Interviewer: What is the target?

Designer: An activator of Hsp90 ATPase homologue 1/2-like C-terminal domain-containing protein from Pseudomonadota, possibly just one domain of it. The binder is an 87-residue helical minibinder. Everything here about structure and binding is calculated; none of it has been measured.

Interviewer: Here are both chains, so we can number residues along each.
The target: MTDDRTLRTSRSLPFSPEEIYGAFASPELLAAWWGPEGFSNTFEIHQFTEGGRWKFVMHAPDGTDYQNESTFEALEPNSKIVIHHDCPPKFRLTVELTAEGRGTHVTWTQVFEDAQTAQAVKERAGPANEQNLDRLTRVLEQAETP
The starting binder: DDDDDEDEEEEERQLRNLNPEERRHMRRFLRKLRRGSSSARSAARRLMRVLGLDGPQLDAFLSALERGEYSGADIVNFVLWLGYFRN

A model of the two together, with the target as the first chain:
Amino acid sequence: MTDDRTLRTSRSLPFSPEEIYGAFASPELLAAWWGPEGFSNTFEIHQFTEGGRWKFVMHAPDGTDYQNESTFEALEPNSKIVIHHDCPPKFRLTVELTAEGRGTHVTWTQVFEDAQTAQAVKERAGPANEQNLDRLTRVLEQAETP
Amino acid sequence: DDDDDEDEEEEERQLRNLNPEERRHMRRFLRKLRRGSSSARSAARRLMRVLGLDGPQLDAFLSALERGEYSGADIVNFVLWLGYFRN
């Protein structure tokens, strides 16, 4: 079911679905791990409910600020998060959490509104998604460590 | 309207991420787009050339403009992202 609008990756993480879901639900955690390496975040709105708004600024390492307006389109506790990126480049991110022993198999599916958008970003968005999952792993590791 | 003022303030903030030549072409494009000018598409192409964005980035930009209406702030933000994702 792959099409020319979709970027997909997956990763098995040694954290429960609840811990990973919590990393989206906590504005403090989410701000700490969201984005490619070197980005930081300032949240204006983080309404973690179905249909809730997520409005923030992403600060690139070079000082460029990127505005972001998104919607938490669907939330299934400990199981699924669907985020719609409401400004261009528009996309829908579906994160699925499947229990795997004591850990979780994470599926990360990013569907852009058209193939032109996906083509314009895919070479760098793929690596950026991997970096984002690395950051998720690190923030959860740090939350476990005294 | 308060929403219009917020959009204009955000647009100006975003424009500061562009150099003077880029800003001039962006402002020209936005003016033509807002007026519904038949030359908005050629102004978009000229803007993207100044930004060094062609091929897939140009295609994505033009496709997005055809699909919907965006604030000036959203458009500036989009070209900044296209520049980031270029490679």
């Amino acid at each position: 079911m792959t099409d020319d609008r979709t970027l997909r990756t997956s990763r098995s993480l040694p954290f429960s679905p609840e811990e990973i879901y919590g990393a989206f639900a906590s504005p403090e955690l989410l701000a700490a791990w969201w984005g490619p390496e070197g980005f930081s975040n300032t949240f204006e709105i983080h309404q973690f409910t179905e249909g809730g708004r997520w409005k923030f600024v992403m600060h690139a390492p070079d000082g460029t600020d990127y505005q972001n307006e998104s919607t938490f389109e669907a939330l299934e506790p400990n199981s699924k998060i669907v985020i719609h990126h409401d400004c261009p480049p528009k996309f829908r991110l579906t994160v699925e959490l499947t229990a795997e022993g004591r850990g979780t198999h994470v599926t990360w599916t990013q569907v852009f509104e058209d193939a032109q958008t996906a083509q314009a970003v895919k070479e760098r968005a793929g690596p950026a998604n991997e970096q984002n999952l690395d950051r998720l792993t690190r923030v959860l590791e740090q939350a476990e460590t005294p | 309207d308060d929403d219009d003022d917020e959009d204009e303030e955000e647009e100006e903030r975003q424009l500061r991420n562009l150099n003077p030549e880029e800003r001039r072409h962006m402002r020209r494009f936005l003016r033509k787009l807002r007026r519904g000018s038949s030359s908005a598409r050629s102004a978009a192409r000229r803007l993207m050339r100044v930004l060094g964005l062609d091929g897939p980035q140009l295609d994505a930009f033009l496709s997005a403009l055809e699909r919907g209406e965006y604030s000036g702030a959203d458009i500036v933000n989009f070209v900044l992202w296209l520049g980031y994702f270029r490679n």
Where do they meet?

Designer: On the target, a helix from Gln116 to Ala128 lies beside strand residues Gly63 to Gln67 and loops holding Pro36, Phe39, Cys87, Pro88, Pro89 and Lys90. Acidic Glu113 and Asp114 sit at one edge. The binder mostly uses helices 4 and 5, with a smaller contribution from helix 1. Its Phe78 meets the target's prolines, its Phe85 meets the target's helix, and its Arg67 faces the acids.

Interviewer: True or false: Q57F/Y84W, on helices 4 and 5, changes predicted binding very little?

Designer: False; binding is predicted to improve, so this design becomes the incumbent. Binder Gln57 hydrogen-bonds to the backbone of target Ala120; Phe57 instead rests against Ala120. Trp84 keeps Tyr84's contacts with target Pro36, Phe39, Tyr66 and Arg124 and adds Ala128. Larger nonpolar surfaces plausibly suit both spots, but the pair can't say which swap matters.

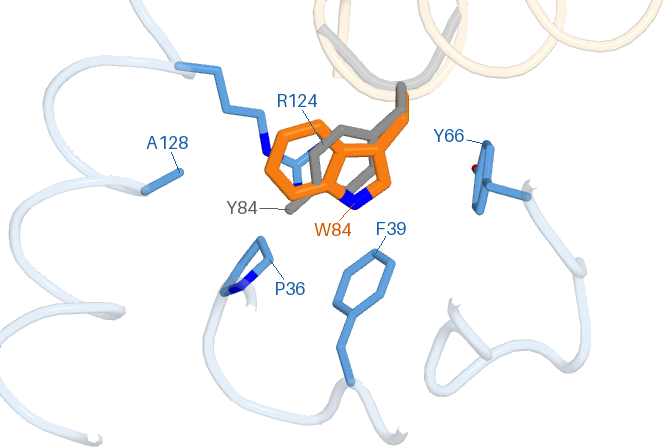
Close-up of Y84W, with the old side chain gray, the new one orange, and target residues Pro36, Phe39, Tyr66, Arg124 and Ala128 blue. Throughout, dashed lines are the polar contacts of just the one model drawn; only those that persist from model to model count as bonds in the text.

Interviewer: Next, F78M/F85I, both on helix 5. Which is predicted to bind more tightly, this design or the incumbent?

Designer: The incumbent, by a wide predicted margin, so it stays. Binder Phe78 touches target Pro88 and Pro89; Met78 keeps only Pro88. Phe85 lies against target Val121 and Ala125, while Ile85 touches Val121 and Arg124. Losing two aromatic rings from a greasy surface is a likely reason, though the swaps aren't separated.

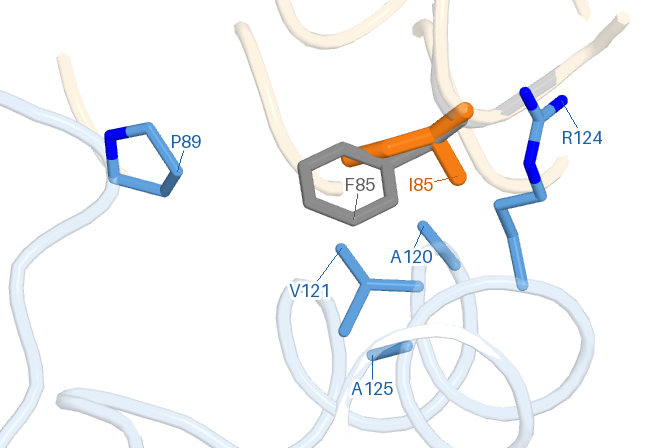
Close-up of F85I, with target residues Pro89, Ala120, Val121, Arg124 and Ala125.

Interviewer: How does D59N/N87Q rank against the incumbent? One swap is on helix 4, the other at the binder's end.

Designer: Level with it, by prediction, and the incumbent is kept. Binder Asp59 rests on target Gln116, and Asn59 makes only a faint contact there. Residue 87 grazes target Arg124 both before and after. Neither position seems to carry much of the predicted binding here.

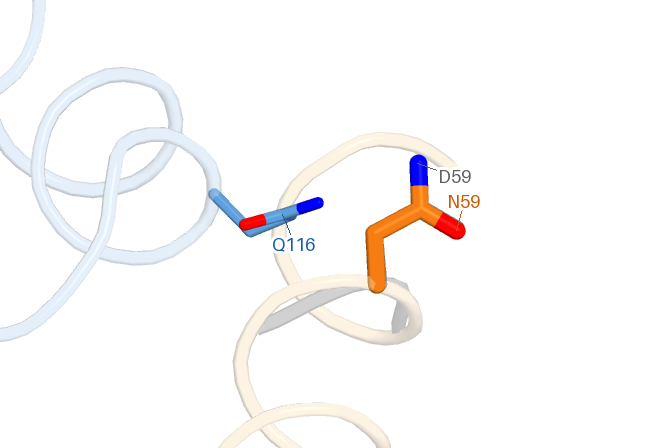
Close-up of D59N beside target residue Gln116.

Interviewer: True or false: N17Q/A64V, on helices 1 and 4, leaves predicted binding almost unchanged?

Designer: False; the predicted binding improves, and this design becomes the new incumbent. Binder Asn17 only brushes target Thr64 and Asp65, whereas Gln17 packs against Asp65 and hydrogen-bonds to its backbone. Val64 makes light contacts with target Pro88, Pro89, Asp114 and Thr117, where Ala64 just grazes Glu113. The longer amide's reach may help, but the gain belongs to the pair.

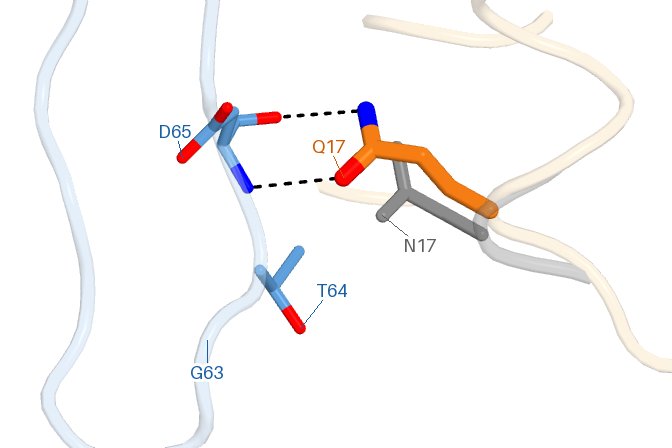
Close-up of N17Q, with target residues Gly63, Thr64 and Asp65.

Interviewer: P56L/L82I comes next, on helices 4 and 5. Which is the tighter predicted binder, this or the incumbent?

Designer: Neither; they are predicted to be equivalent, and the incumbent remains. Leu56 rests on target Ala120 just as Pro56 does. Ile82 firms up a light touch on target Val121. Each swap trades one nonpolar side chain for another, which fits the small effect.

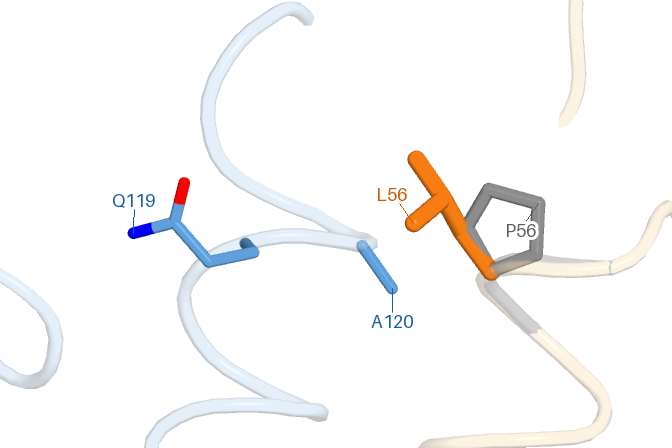
Close-up of P56L, with target residues Gln119 and Ala120.

Interviewer: Where would you rank F78H/L80V, two helix 5 swaps, against the incumbent?

Designer: Far below it, on the predictions, so the incumbent holds. Yet His78 still touches target Pro88 and Pro89, as Phe78 does, and Val80 still touches target Tyr66, as Leu80 does. The contacts alone don't explain so large a drop. A more polar ring may suit the prolines less well than phenylalanine, but Val80 could also contribute.

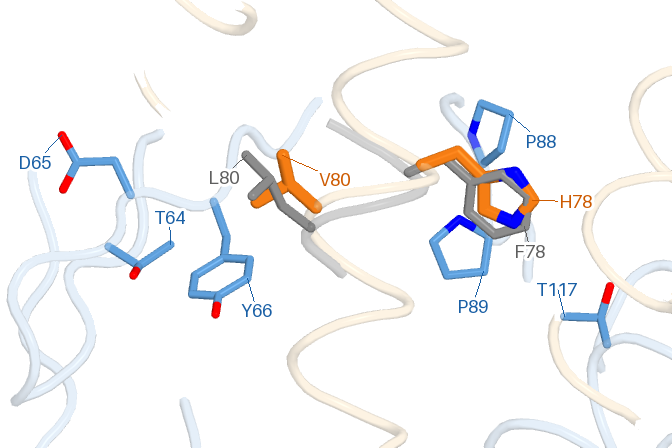
Close-up of F78H/L80V, with target residues Thr64, Asp65, Tyr66, Pro88, Pro89 and Thr117.

Interviewer: True or false: V64Y/N87Y, on helix 4 and at the binder's tail, makes little difference to predicted binding?

Designer: False; binding is predicted to deteriorate badly, and the incumbent stays. What's striking is how much contact appears. Tyr87 reaches target Phe39, Ala60, Pro61, Asp62 and Tyr66, where Asn87 only grazes Arg124. Tyr64 packs on target Pro88, replacing Val64's light contacts. One possible reason is that these bulky rings crowd the interface: binder Asp59 and Ser63 both lose contacts with target Gln116.

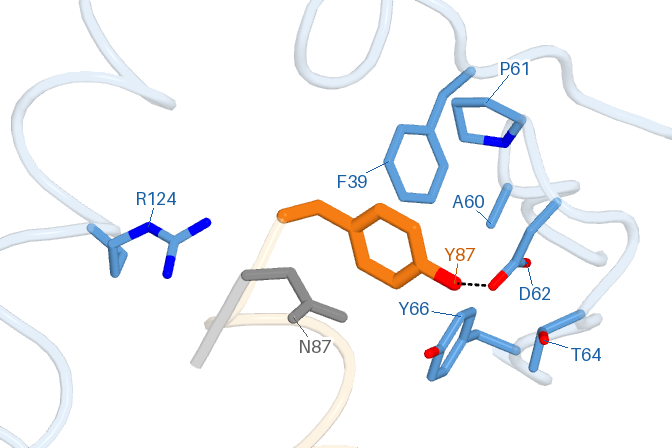
Close-up of N87Y, the old binder laid onto the new pose, with target residues Phe39, Ala60, Pro61, Asp62, Thr64, Tyr66 and Arg124.

Interviewer: Now Y70R/L82A, in the loop before helix 5 and on that helix. Which is predicted to bind better, the new design or the incumbent?

Designer: The incumbent is predicted to bind better, and it carries on. Binder Tyr70 lies against target Pro88 and Lys90; Arg70 holds no steady contact. Ala82 also gives up Leu82's slight touch on target Val121. Arginine's positive charge is a poor match for Lys90, which may be part of the loss.

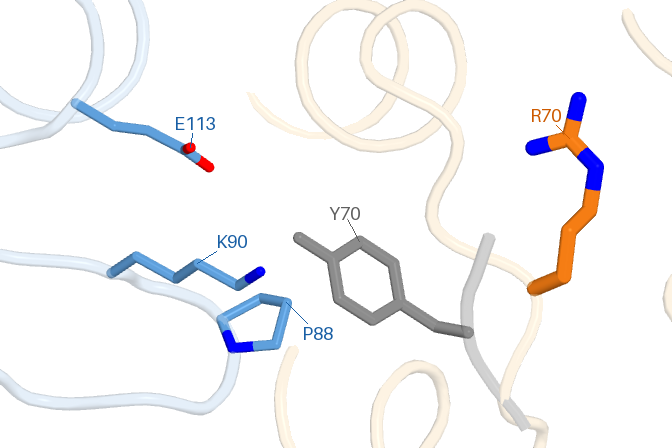
Close-up of Y70R, with target residues Pro88, Lys90 and Glu113.

Interviewer: How should Q17N/V64M, on helices 1 and 4, rank against the incumbent?

Designer: Below it, by prediction, so nothing is carried forward. Gln17's hydrogen bond to the backbone of target Asp65 disappears, and the shorter Asn17 packs on Thr64 instead. Met64 packs on target Pro88, but binder Ala60 loses its contact with Thr117. The shorter amide's reach may be a weakness, though Met64 could share the blame.

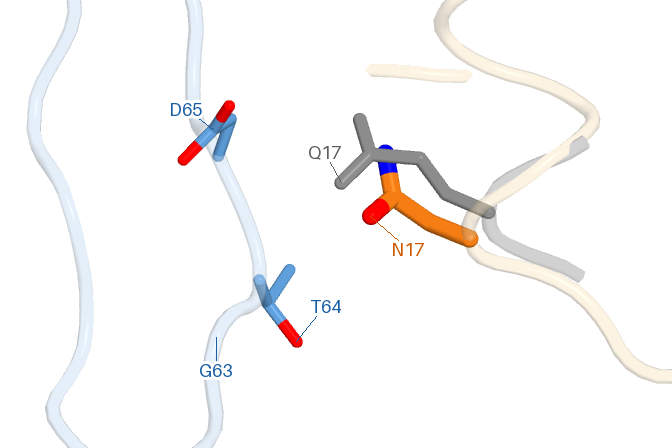
Close-up of Q17N, with target residues Gly63, Thr64 and Asp65.

Interviewer: True or false: R67H/Y70D, on helix 4 and in the following loop, barely changes predicted binding?

Designer: True, as predicted, and the incumbent stays in place. His67 drops Arg67's contacts with target Glu113 and Asp114. Asp70 keeps Tyr70's contact with target Pro88 and forms a salt bridge with Lys90. That new pairing of opposite charges may offset what is lost nearby.

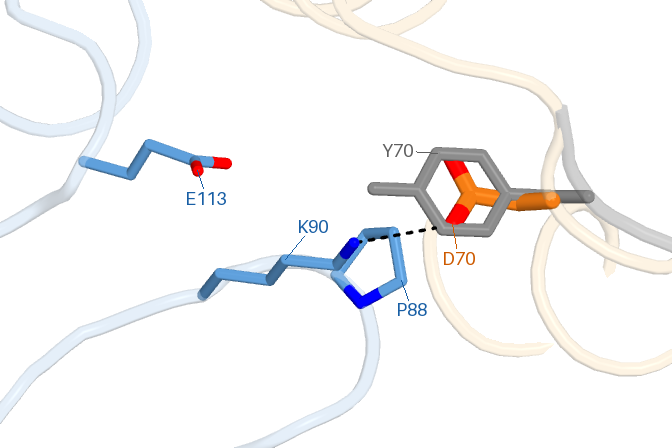
Close-up of Y70D, with target residues Pro88, Lys90 and Glu113.

Interviewer: Compare Q17L/F85Q, on helices 1 and 5, with the incumbent. Which is predicted to bind the target more tightly?

Designer: The incumbent, with a large predicted advantage, so it's retained. Leu17 can't make Gln17's side-chain hydrogen bond and has no steady contact. Gln85 keeps target Val121 but loses Phe85's contacts with Arg124 and Ala125, plus the binder's own backbone hydrogen bond to Arg124. Each swap puts the opposite polarity into its spot, a plausible cause, but their shares are unknown.

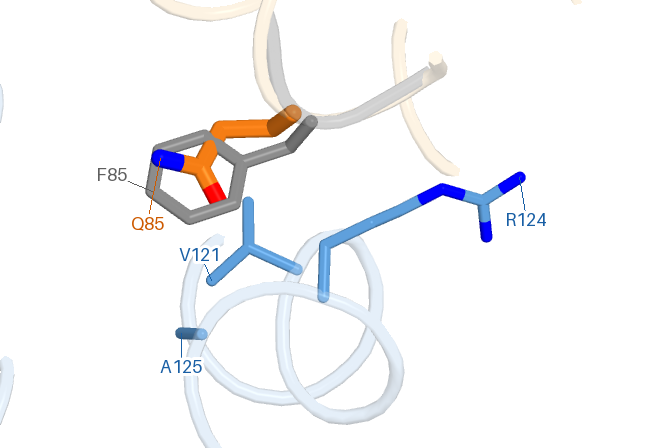
Close-up of F85Q, with target residues Val121, Arg124 and Ala125.

Interviewer: And W84Y/R86K, both on helix 5: above, below or level with the incumbent?

Designer: Level, the predictions say, so the incumbent isn't replaced. Tyr84 retains Trp84's contacts with target Pro36, Phe39 and Tyr66. It loses Ala128 but regains a backbone hydrogen bond to Arg124. Residue 86 has little contact either way. An aromatic ring of either size seems to serve at 84.

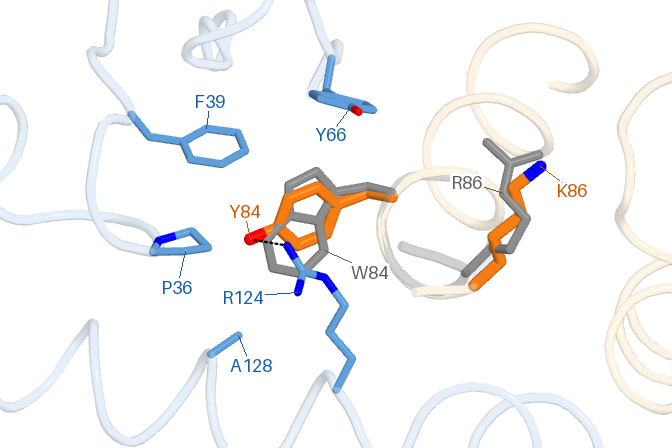
Close-up of W84Y/R86K, with target residues Pro36, Phe39, Tyr66, Arg124 and Ala128.

Interviewer: True or false: L82V/F85L, again on helix 5, has very little effect on predicted binding?

Designer: False; a steep loss is predicted, and the incumbent survives. Leu85 still touches target Val121 and Arg124 and keeps the backbone hydrogen bond, losing only Ala125. Val82 drops a faint touch on Val121. Those changes look too small to account for the result. Loss of the aromatic ring at 85 is a reasonable suspect, not an isolated cause.

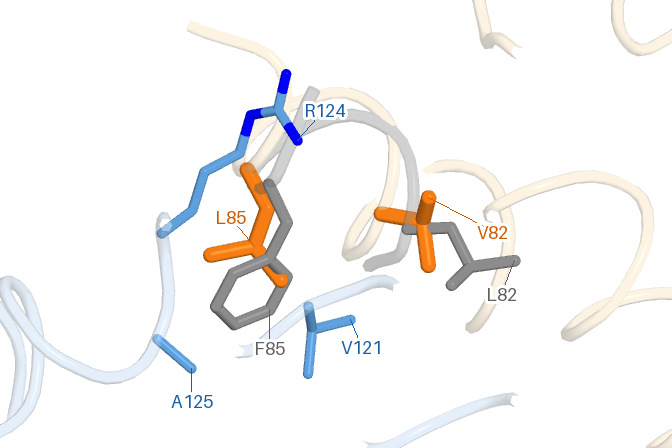
Close-up of F85L/L82V, with target residues Val121, Arg124 and Ala125.

Interviewer: Which is predicted to bind more tightly, W81M/N87R, on helix 5 and at the tail, or the incumbent?

Designer: Neither, by prediction; they look equivalent, and the incumbent stands. Binder Trp81 touches target Pro89, Phe112, Thr117 and Val121, while Met81 touches Tyr66 and Pro89. Arg87 gains a salt bridge with target Asp62 but sits near the like-charged Arg124. Met81 is still a large nonpolar side chain, which may be enough here.

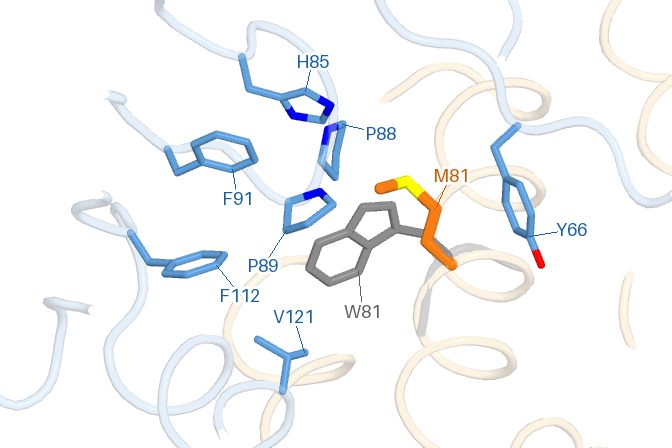
Close-up of W81M, with target residues Tyr66, His85, Pro88, Pro89, Phe91, Phe112 and Val121.

Interviewer: How does A60T/L82K, on helices 4 and 5, rank against the incumbent?

Designer: Far below it in predicted binding, so the incumbent continues. Thr60 actually gains a hydrogen bond to the backbone of target Gln116 and still packs on Thr117. But binder Phe57 loses Ala120, and binder Ser63 loses Gln116. Lys82 has no steady target contact. Extra bulk at 60 may disturb its neighbours, though the charged Lys82 can't be ruled out.

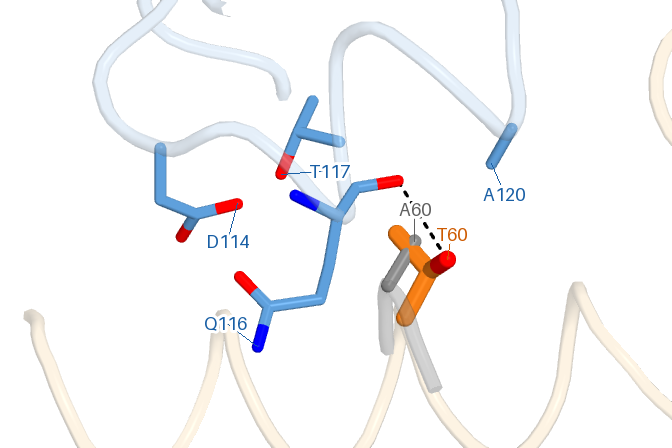
Close-up of A60T, with target residues Asp114, Gln116, Thr117 and Ala120.

Interviewer: True or false: Q14V/F57T, on helices 1 and 4, hardly alters predicted binding?

Designer: False; binding is predicted to weaken, and the incumbent is unchanged. Phe57 packs on target Ala120, and the smaller, more polar Thr57 scarcely reaches it. Residue 14 grazes target Gln67 before and after. The lost nonpolar contact at 57 is the likelier reason, but the swaps come together.

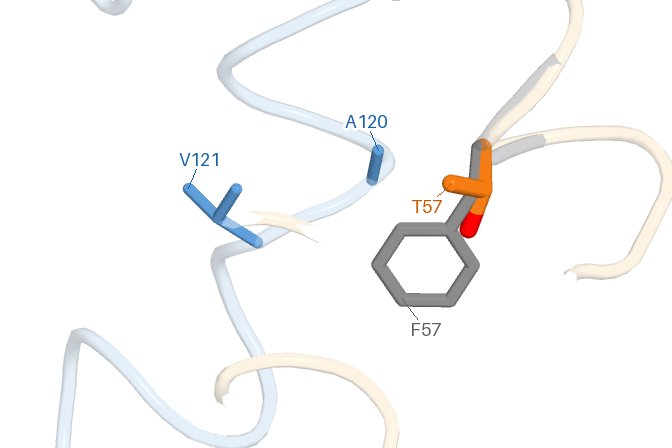
Close-up of F57T, with target residues Ala120 and Val121.

Interviewer: Take Q14L/N87Q, on helix 1 and at the tail. Is this design or the incumbent predicted to bind more tightly?

Designer: Neither; the prediction is a tie, and the incumbent stays. Leu14 settles onto target Gln67, which Gln14 only grazes. Gln87 adds a backbone hydrogen bond to target Arg124. These extra contacts bring no predicted gain, perhaps because they lie at the margins.

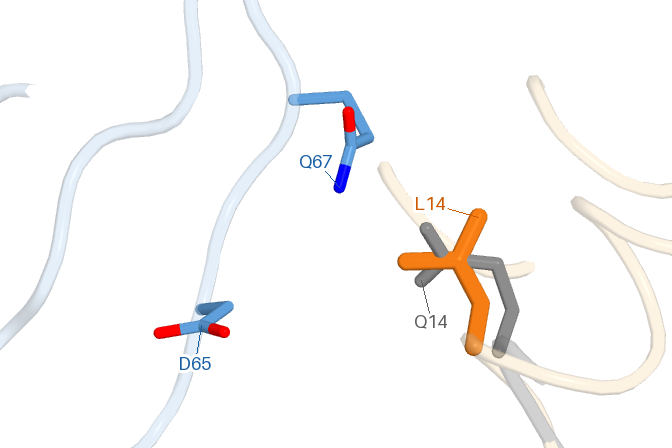
Close-up of Q14L, with target residues Asp65 and Gln67.

Interviewer: Where does D59N/A60E, two neighbours on helix 4, rank against the incumbent?

Designer: Below it, on the predictions, so it isn't adopted. Glu60 gains hydrogen bonds to target Thr117, but it also brings negative charge close to target Glu113 and Asp114. Binder Ser63 loses its hydrogen bonds to Asp114 and Gln116. Like-charge repulsion is a plausible reason. D59N looks neutral in its earlier pairing, which points towards A60E without proving it.

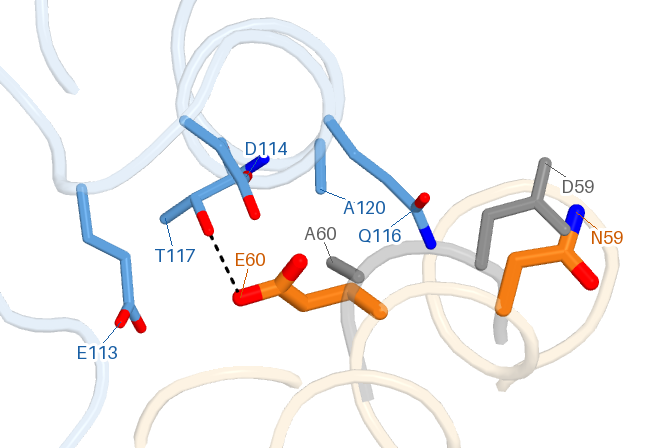
Close-up of A60E/D59N, with target residues Glu113, Asp114, Gln116, Thr117 and Ala120.

Interviewer: Which design finishes as the best?

Designer: The one carrying Q57F/Y84W and N17Q/A64V together. It is predicted to bind better than the starting design.
The final binder: DDDDDEDEEEEERQLRQLNPEERRHMRRFLRKLRRGSSSARSAARRLMRVLGLDGPFLDAFLSVLERGEYSGADIVNFVLWLGWFRN

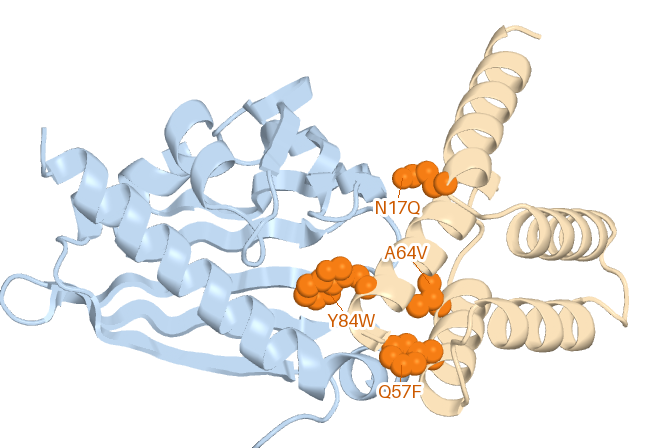
The whole final complex, target pale blue and binder pale orange, with the side chains that differ from the start as orange spheres.

Interviewer: So what does this target want from a binder?

Designer: The predictions favor an aromatic, nonpolar core on helix 5. Keep phenylalanine at binder 78, against target Pro88 and Pro89, and at 85, against Val121, Arg124 and Ala125. Every design that replaces either one falls far behind in the predictions, though always with a second swap present. Position 84 wants a large aromatic ring beside Pro36, Phe39 and Tyr66; tryptophan and tyrosine both look serviceable. Position 81 tolerates methionine as well as tryptophan.

On helix 4, phenylalanine at 57 suits target Ala120 better than threonine appears to. Small alanine is the safest choice at 60, where both threonine and glutamate accompany predicted losses. Valine at 64 belongs to the best design, while methionine and tyrosine appear only in weaker-ranked ones. On helix 1, glutamine at 17 is favored for its reach to the backbone of Asp65; asparagine and leucine both accompany predicted losses. Those judgements all rest on paired swaps.

Near target Lys90, binder position 70 accepts tyrosine or aspartate, while arginine looks risky. Positions 14, 56, 59 and 87 leave more freedom, although tyrosine at 87 appears in a design predicted to be much weaker. Above all, the predictions favor avoiding polar replacements in the aromatic core and negative charge facing Glu113 and Asp114. Nor do extra contacts by themselves guarantee a better predicted result.